The target is the large ribosomal subunit protein uL1c of Cyanidioschyzon merolae. Its site is a patch of helices and loops rich in proline and methionine, bordered by basic side chains.

Target sequence: MKRSKRYQSLCSLIEPKLYSPQEALKLLKKLATAKFVETAEAHIRLNLDPKYTDQQIRATVVLPHGTGKAIRIAVITKQSSHIEGADLVGSDDLCAQIAQSIINFDCLIATPDMMPTLAKLGKILGPRGLMPSPKSGTVTTNVAEAIQAFRRGQIEYRTDKTGIVHLAFGRMDFNEQHLYDNLVAIKESVETNKPSGASGLYWKSFAIATSMSPSIRLNIQQWS

Starting 64-residue minibinder: DLDGEPEQFIRNWDAEDFRYLLDQYREEGDEEALEQFERWAEAMAKKDPAFREEFEALEEEEEQ

In silico complex, binder last:
């Protein structure tokens, strides 16, 4: 058996329909029965074939209320000076820790001069989603601006191999309005970043869930 | 040789990501990094025709 009794009882609360965002968030609050604060997650299926570069998404979005997660920012740079706002600063020493799979940060920012060394760690950083890139603003000569972007609640997202985008949009102790505002920001960002190669109906589905709950499918057309 | 495959190191990087780094390395004169990332860009171009087309277009613009 792959589902618990708790999960099965939660499934019975969900009707086989598309919910408005407001209905879905109220229901999601009811589904969040764990004794710890759960993460609110969005799962967006798009009509994209990710093997084609012009049908891929790699973008960032600023969530108005953040994700509720305290983030630890690591900066890898050859400069030895203090960097305000960074939780970890290092060069070859921090790279050696990463090579041993000692990852004590949530976000990694690098200057270009460290990228040859960091690229060798891609097998460790890649699966964790921590590999810096210029497009996401995490490979940059202006580290201070990158730090401030992440402190404002900027998150990166991309399509997976099947054309699905996965995002955390808050925690279940956020009020419903804050969760809604974050969802609106996500929807607008995904629409704005529609790849040039996309055709037909772009949105296939938009679902939300907690860490421990079944998903609730949203009606994409009824966002007023 | 290169340590690992380019796709595993630089997941979902596009031609502009590579161009940014190559330009930084050229400006600073870091020939070792330039050679390394040029080889990785070529490997990406062999695996992804859309990347190749965009990367070659960016190179032609820079040479003008």

All structures and binding outcomes here are computer predictions, not measurements. Each candidate makes changes to the incumbent, the best binder so far, and only changes that produce a new incumbent carry forward.

Q: Is p.Asp14Leu/p.Asp17Leu tolerated without loss of predicted affinity?

A: No, much is lost. Binder Asp14 forms a salt bridge with target Lys135, while binder Asp17 hydrogen-bonds to that lysine's backbone and rests against target Pro134. Leucine side chains can make neither polar interaction, which may explain why the candidate cannot be placed reliably.

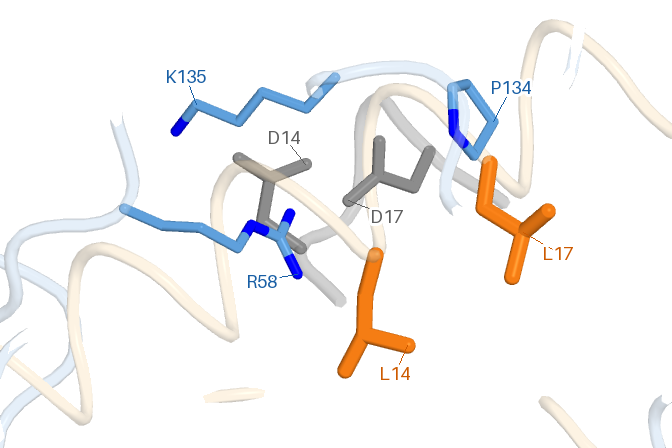
p.Asp14Leu/p.Asp17Leu overlaid on the incumbent's pose, with old side chains gray, new ones orange and target Arg58, Pro134 and Lys135 blue. In every panel, a dashed line is a polar contact in that particular model; the text follows the consensus of the predictions, so the two can differ.

Q: What consequence does p.Leu2Phe have for modelled binding?

A: Essentially none, and the incumbent stays. Neither side chain at this binder loop position keeps a steady hold on the target.

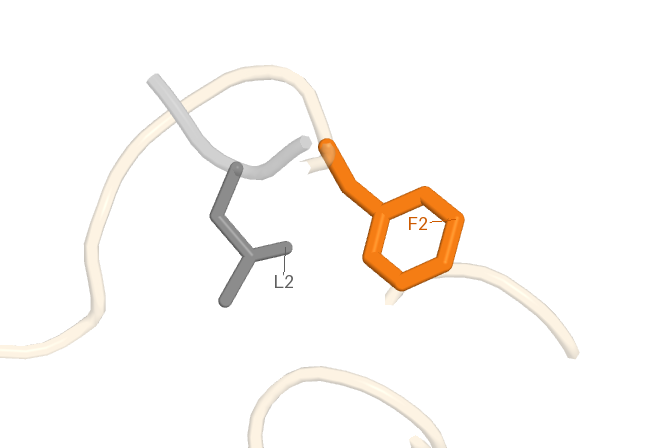
p.Leu2Phe, with no target residue close enough to draw.

Q: Is predicted binding gained or reduced with p.Leu21Phe?

A: Gained, and this becomes the incumbent. In binder helix 2, leucine lies against target Pro112 and Met115; phenylalanine keeps Met115 and exchanges Pro112 for Pro134 and Val139. The larger ring plausibly fills this nonpolar surface better. Binder Tyr20 picks up target Pro112, while binder Trp13 trades target Pro134 for Ala119 and Met131.

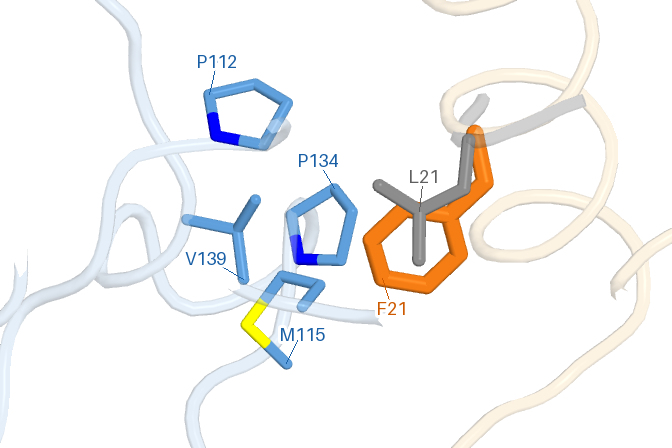
p.Leu21Phe with target Pro112, Met115, Pro134 and Val139.

Q: Is p.Glu16Val tolerated without loss of computed affinity?

A: Yes, it is about unchanged, so the incumbent stays. The helix 2 glutamate only grazes target Lys135 and valine makes no lasting contact, so little seems to be at stake.

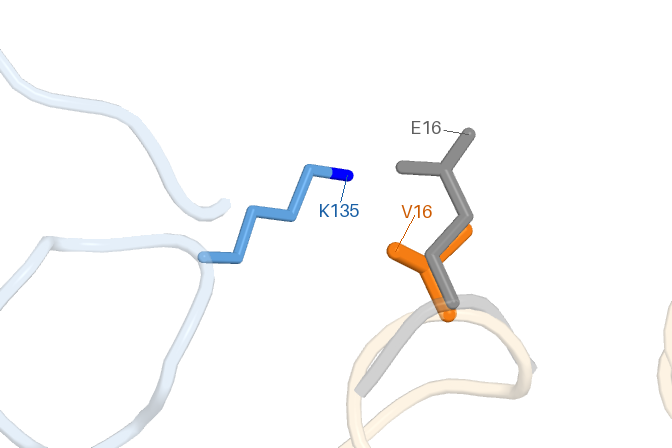
p.Glu16Val with target Lys135.

Q: What does p.Arg11Gln/p.Gln36Asn do to predicted binding?

A: It becomes far weaker. Binder Arg11 in helix 1 and Gln36 in helix 3 merely brush target Pro127 and Pro116, respectively, yet the candidate has no dependable pose. These light contacts do not explain the loss.

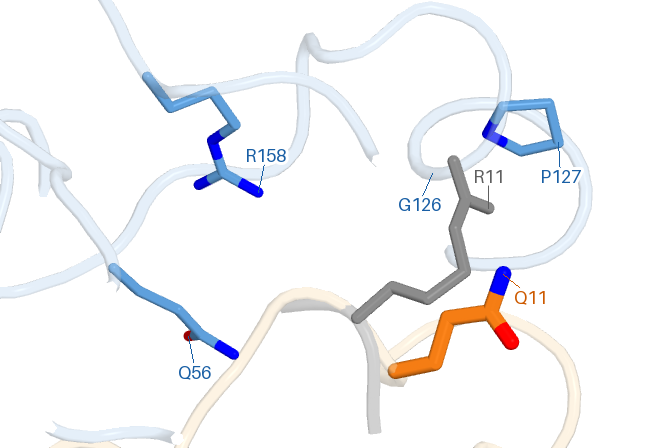
p.Arg11Gln with target Gln56, Gly126, Pro127 and Arg158.

Q: Is modelled binding gained or reduced with p.Ile10Asn/p.Asn12Ile?

A: Greatly reduced. In binder helix 1, Asn12 makes a backbone hydrogen bond with target Arg58 and leans on target Met131, while Ile10 has no steady partner on the target. The candidate's placement is uncertain. Disturbing position 12 could be responsible, as could a polar residue at position 10 unsettling the binder's fold.

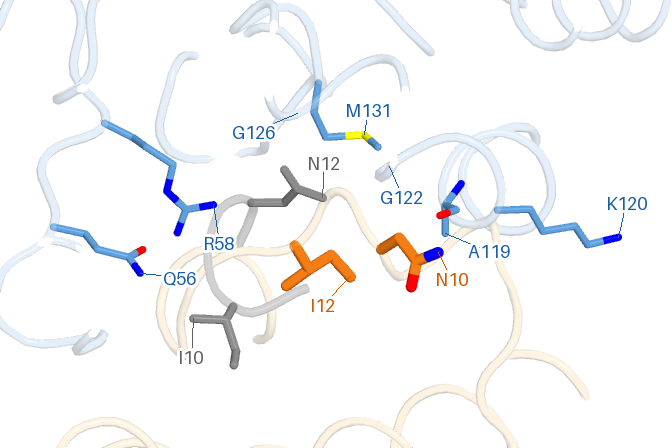
p.Ile10Asn/p.Asn12Ile overlaid on the incumbent's pose, near target residues including Arg58 and Met131.

Q: Is p.Tyr25Asn/p.Phe37Tyr tolerated without loss of expected affinity?

A: No, it falls sharply. Binder Tyr25 in helix 2 hydrogen-bonds to the backbone of target Pro112 and covers both that proline and Pro116. Binder Phe37 in helix 3 meets target Met115 and Pro116. No convincing pose remains. Removing one ring and adding a hydroxyl to the other probably spoils this nonpolar packing, though their separate effects are unknown.

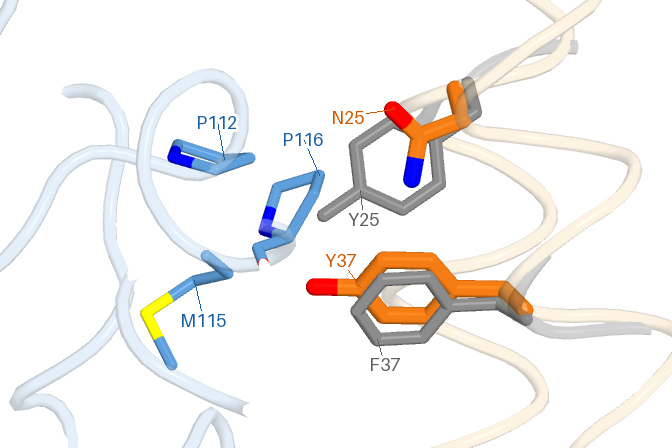
p.Tyr25Asn/p.Phe37Tyr overlaid on the incumbent's pose, with target Pro112, Met115 and Pro116.

Q: What consequence does p.Asp14Arg have for predicted binding?

A: It becomes weaker. The binder loop loses its salt bridge to target Lys135, and arginine finds no stable replacement. Because this change stands alone, it suggests that negative charge is useful opposite that lysine.

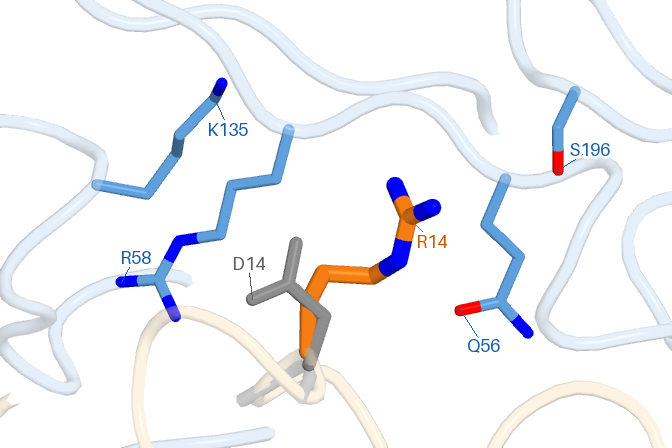
p.Asp14Arg with target Gln56, Arg58, Lys135 and Ser196.

Q: Is computed binding gained or reduced with p.Glu16Asp?

A: Neither; it is about the same, and glutamate stays. Both acids only skim target Lys135. Together with the valine result, this suggests a permissive binder position.

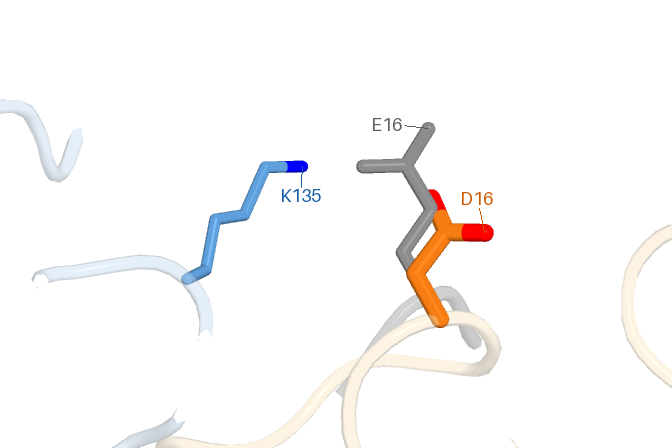
p.Glu16Asp with target Lys135.

Q: Is p.Gln24Tyr tolerated without loss of predicted affinity?

A: Yes, and it even improves, giving a new incumbent. Both side chains reach from binder helix 2 to target Pro112. Aromatic faces sit well against proline rings, so a better fit to the same partner is a plausible reason.

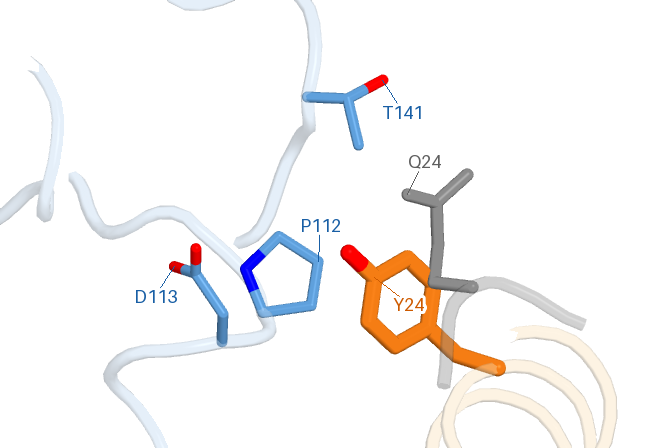
p.Gln24Tyr with target Pro112, Asp113 and Thr141.

Q: How does p.Asp3Asn/p.Asp17Leu affect modelled binding?

A: It becomes far weaker, with no trustworthy pose. Binder Asp3 lies in a loop without steady target contact, whereas binder Asp17 engages target Pro134 and the Lys135 backbone. Both candidates containing p.Asp17Leu fare badly, which points to the lost hydrogen bond, although neither isolates that change.

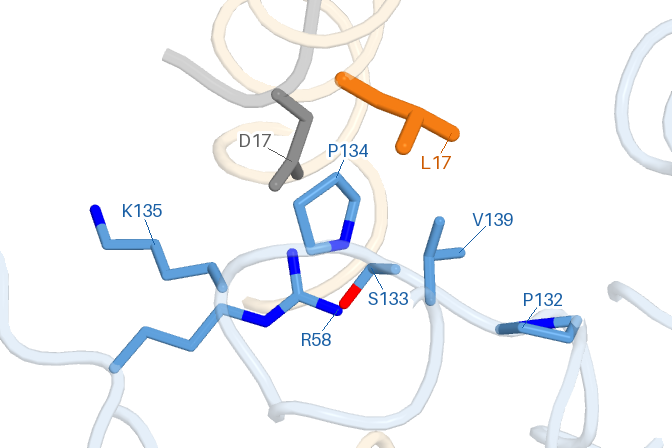
p.Asp17Leu overlaid on the incumbent's pose, near target residues including Pro134 and Lys135.

Q: Is predicted binding gained or reduced with p.Glu5Tyr/p.Trp13Phe?

A: Gained, and both loop changes enter the incumbent. Binder position 5 has no steady target contact before or after. At position 13, phenylalanine keeps target Met115 and Ser133 and adds Pro134, giving up Ala119, Met131 and tryptophan's hydrogen bond to the Pro132 backbone. Binder Phe9 now reaches target Met115, Leu118 and Met131. The smaller ring may let its neighbour settle in, but neither change can be credited alone. Binder Phe21 also loses target Val139.

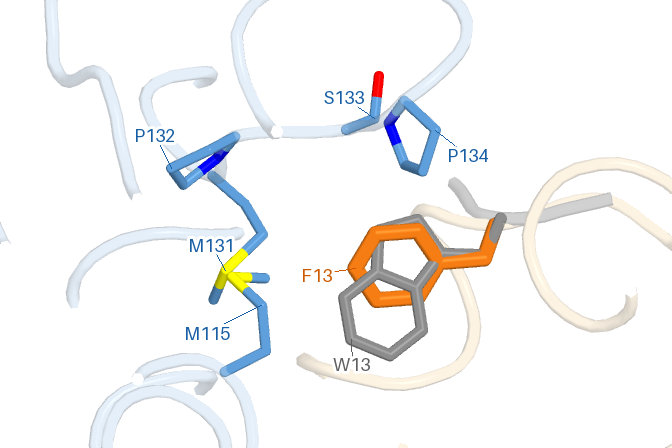
p.Trp13Phe, with the old binder overlaid on the new pose, beside target Met115, Met131, Pro132, Ser133 and Pro134.

Q: Is p.Leu2Phe tolerated in this incumbent without loss of computed affinity?

A: Yes, it is again about unchanged, and leucine stays. Position 2 still forms no lasting target contact, and binder Gln8 parts from target Gly122 at no apparent cost.

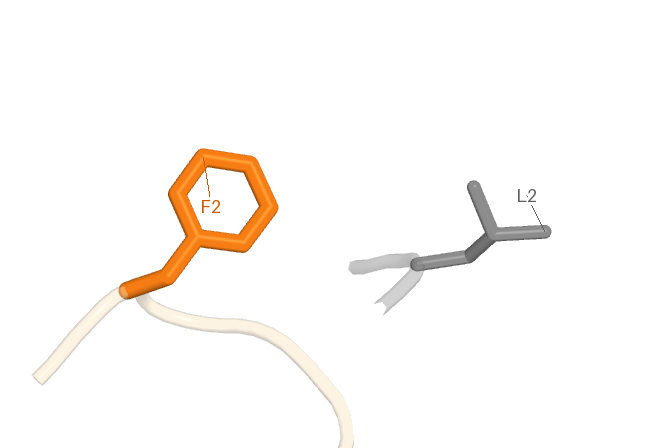
p.Leu2Phe, with the old binder overlaid on the new pose and no target residue near enough to draw.

Q: What consequence does p.Asp23Asn/p.Met44Arg have for predicted binding?

A: It becomes stronger, and this candidate takes over as incumbent. Neither position, in binder helices 2 and 3 respectively, steadily touches the target before or after, although binder Phe13 gains target Met131. The contacts offer no direct explanation; making a very acidic binder less negative might help indirectly.

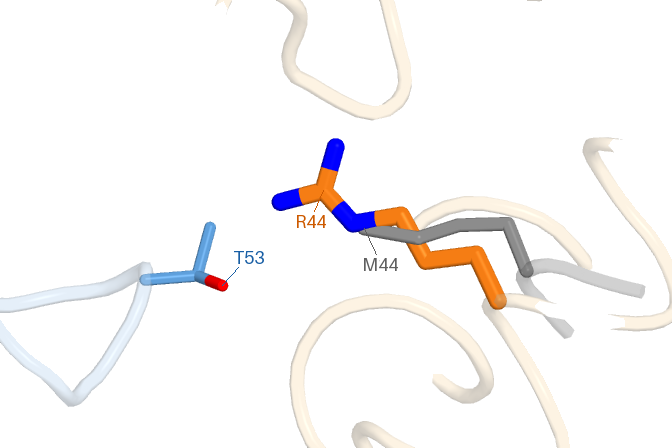
p.Met44Arg with target Thr53.

Q: Is modelled binding gained or reduced with p.Phe9Asp/p.Asn12Gln?

A: Reduced. In binder helix 1, Phe9 nestles among target Met115, Leu118, Ala119 and Met131, whereas aspartate only grazes target Gly122, Gly126 and Pro127. At position 12, glutamine keeps target Met131 but hydrogen-bonds to the backbone of target Gly122 in place of the link to Arg58. A charge probably suits the ring's hydrophobic niche poorly, though the second change may contribute.

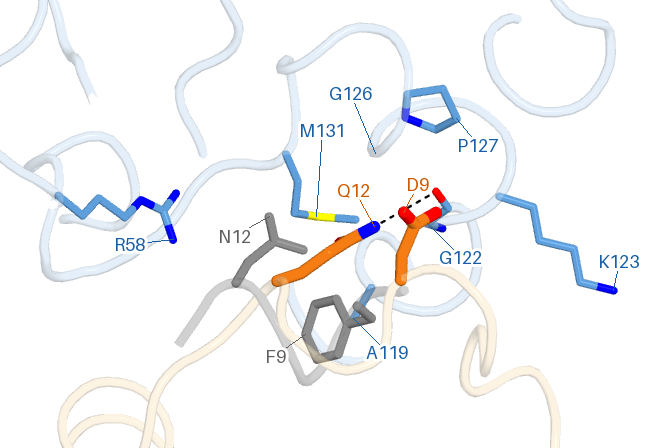
p.Phe9Asp/p.Asn12Gln near target residues including Arg58, Ala119, Gly122 and Met131.

Q: Is p.Gln36Trp tolerated without loss of predicted affinity?

A: Yes, it is about unchanged, and the incumbent stays. The helix 3 glutamine only brushes target Pro116, and tryptophan finds no steady partner, so the extra bulk seems to go unused. Binder Tyr24 also loses a contact with target Asp113.

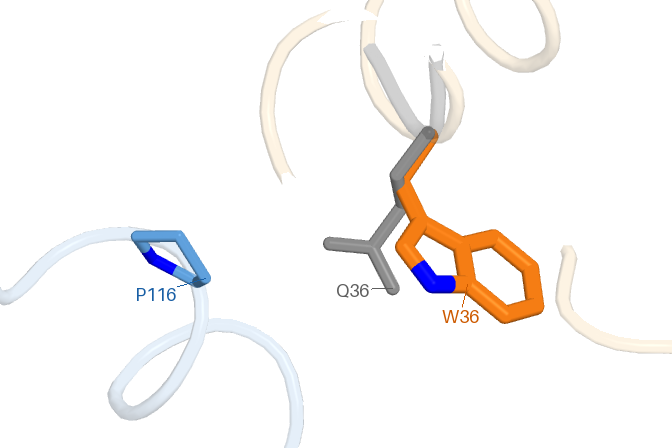
p.Gln36Trp with target Pro116.

The best design overall carries p.Glu5Tyr/p.Trp13Phe/p.Leu21Phe/p.Asp23Asn/p.Gln24Tyr/p.Met44Arg. Its interface is confidently modelled, and it is predicted to bind far better than the starting design.

Final sequence: DLDGYPEQFIRNFDAEDFRYFLNYYREEGDEEALEQFERWAEARAKKDPAFREEFEALEEEEEQ

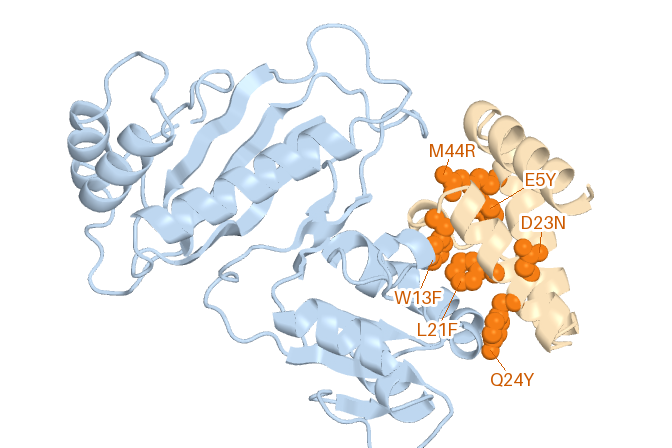
The final complex, with the target pale blue, the binder pale orange and side chains that differ from the start as orange spheres.

The predictions favor aromatic side chains over the target's methionines and prolines. Binder Phe9, Phe13, Phe21 and Phe37 surround target Met115, binder Tyr20, Tyr24 and Tyr25 engage target Pro112, and binder Trp40 covers target Ala119. The evidence is cleanest for binder Phe21 and Tyr24, each introduced alone; Tyr20 and Trp40 are supported only by their contacts.

They also favor keeping the polar anchors: binder Asn12 at target Arg58, and binder Asp14 and Asp17 at target Lys135. Binder Glu16 forms a salt bridge with that lysine in the final model too, but tolerates replacement earlier. Larger rings at binder positions 2 and 36 bring no predicted gain, and Arg11 deserves caution despite its light contact. The predictions favor avoiding positive charge at binder position 14, hydrophobic replacements for the polar anchors, and small polar or charged residues in place of the rings at positions 9 and 25.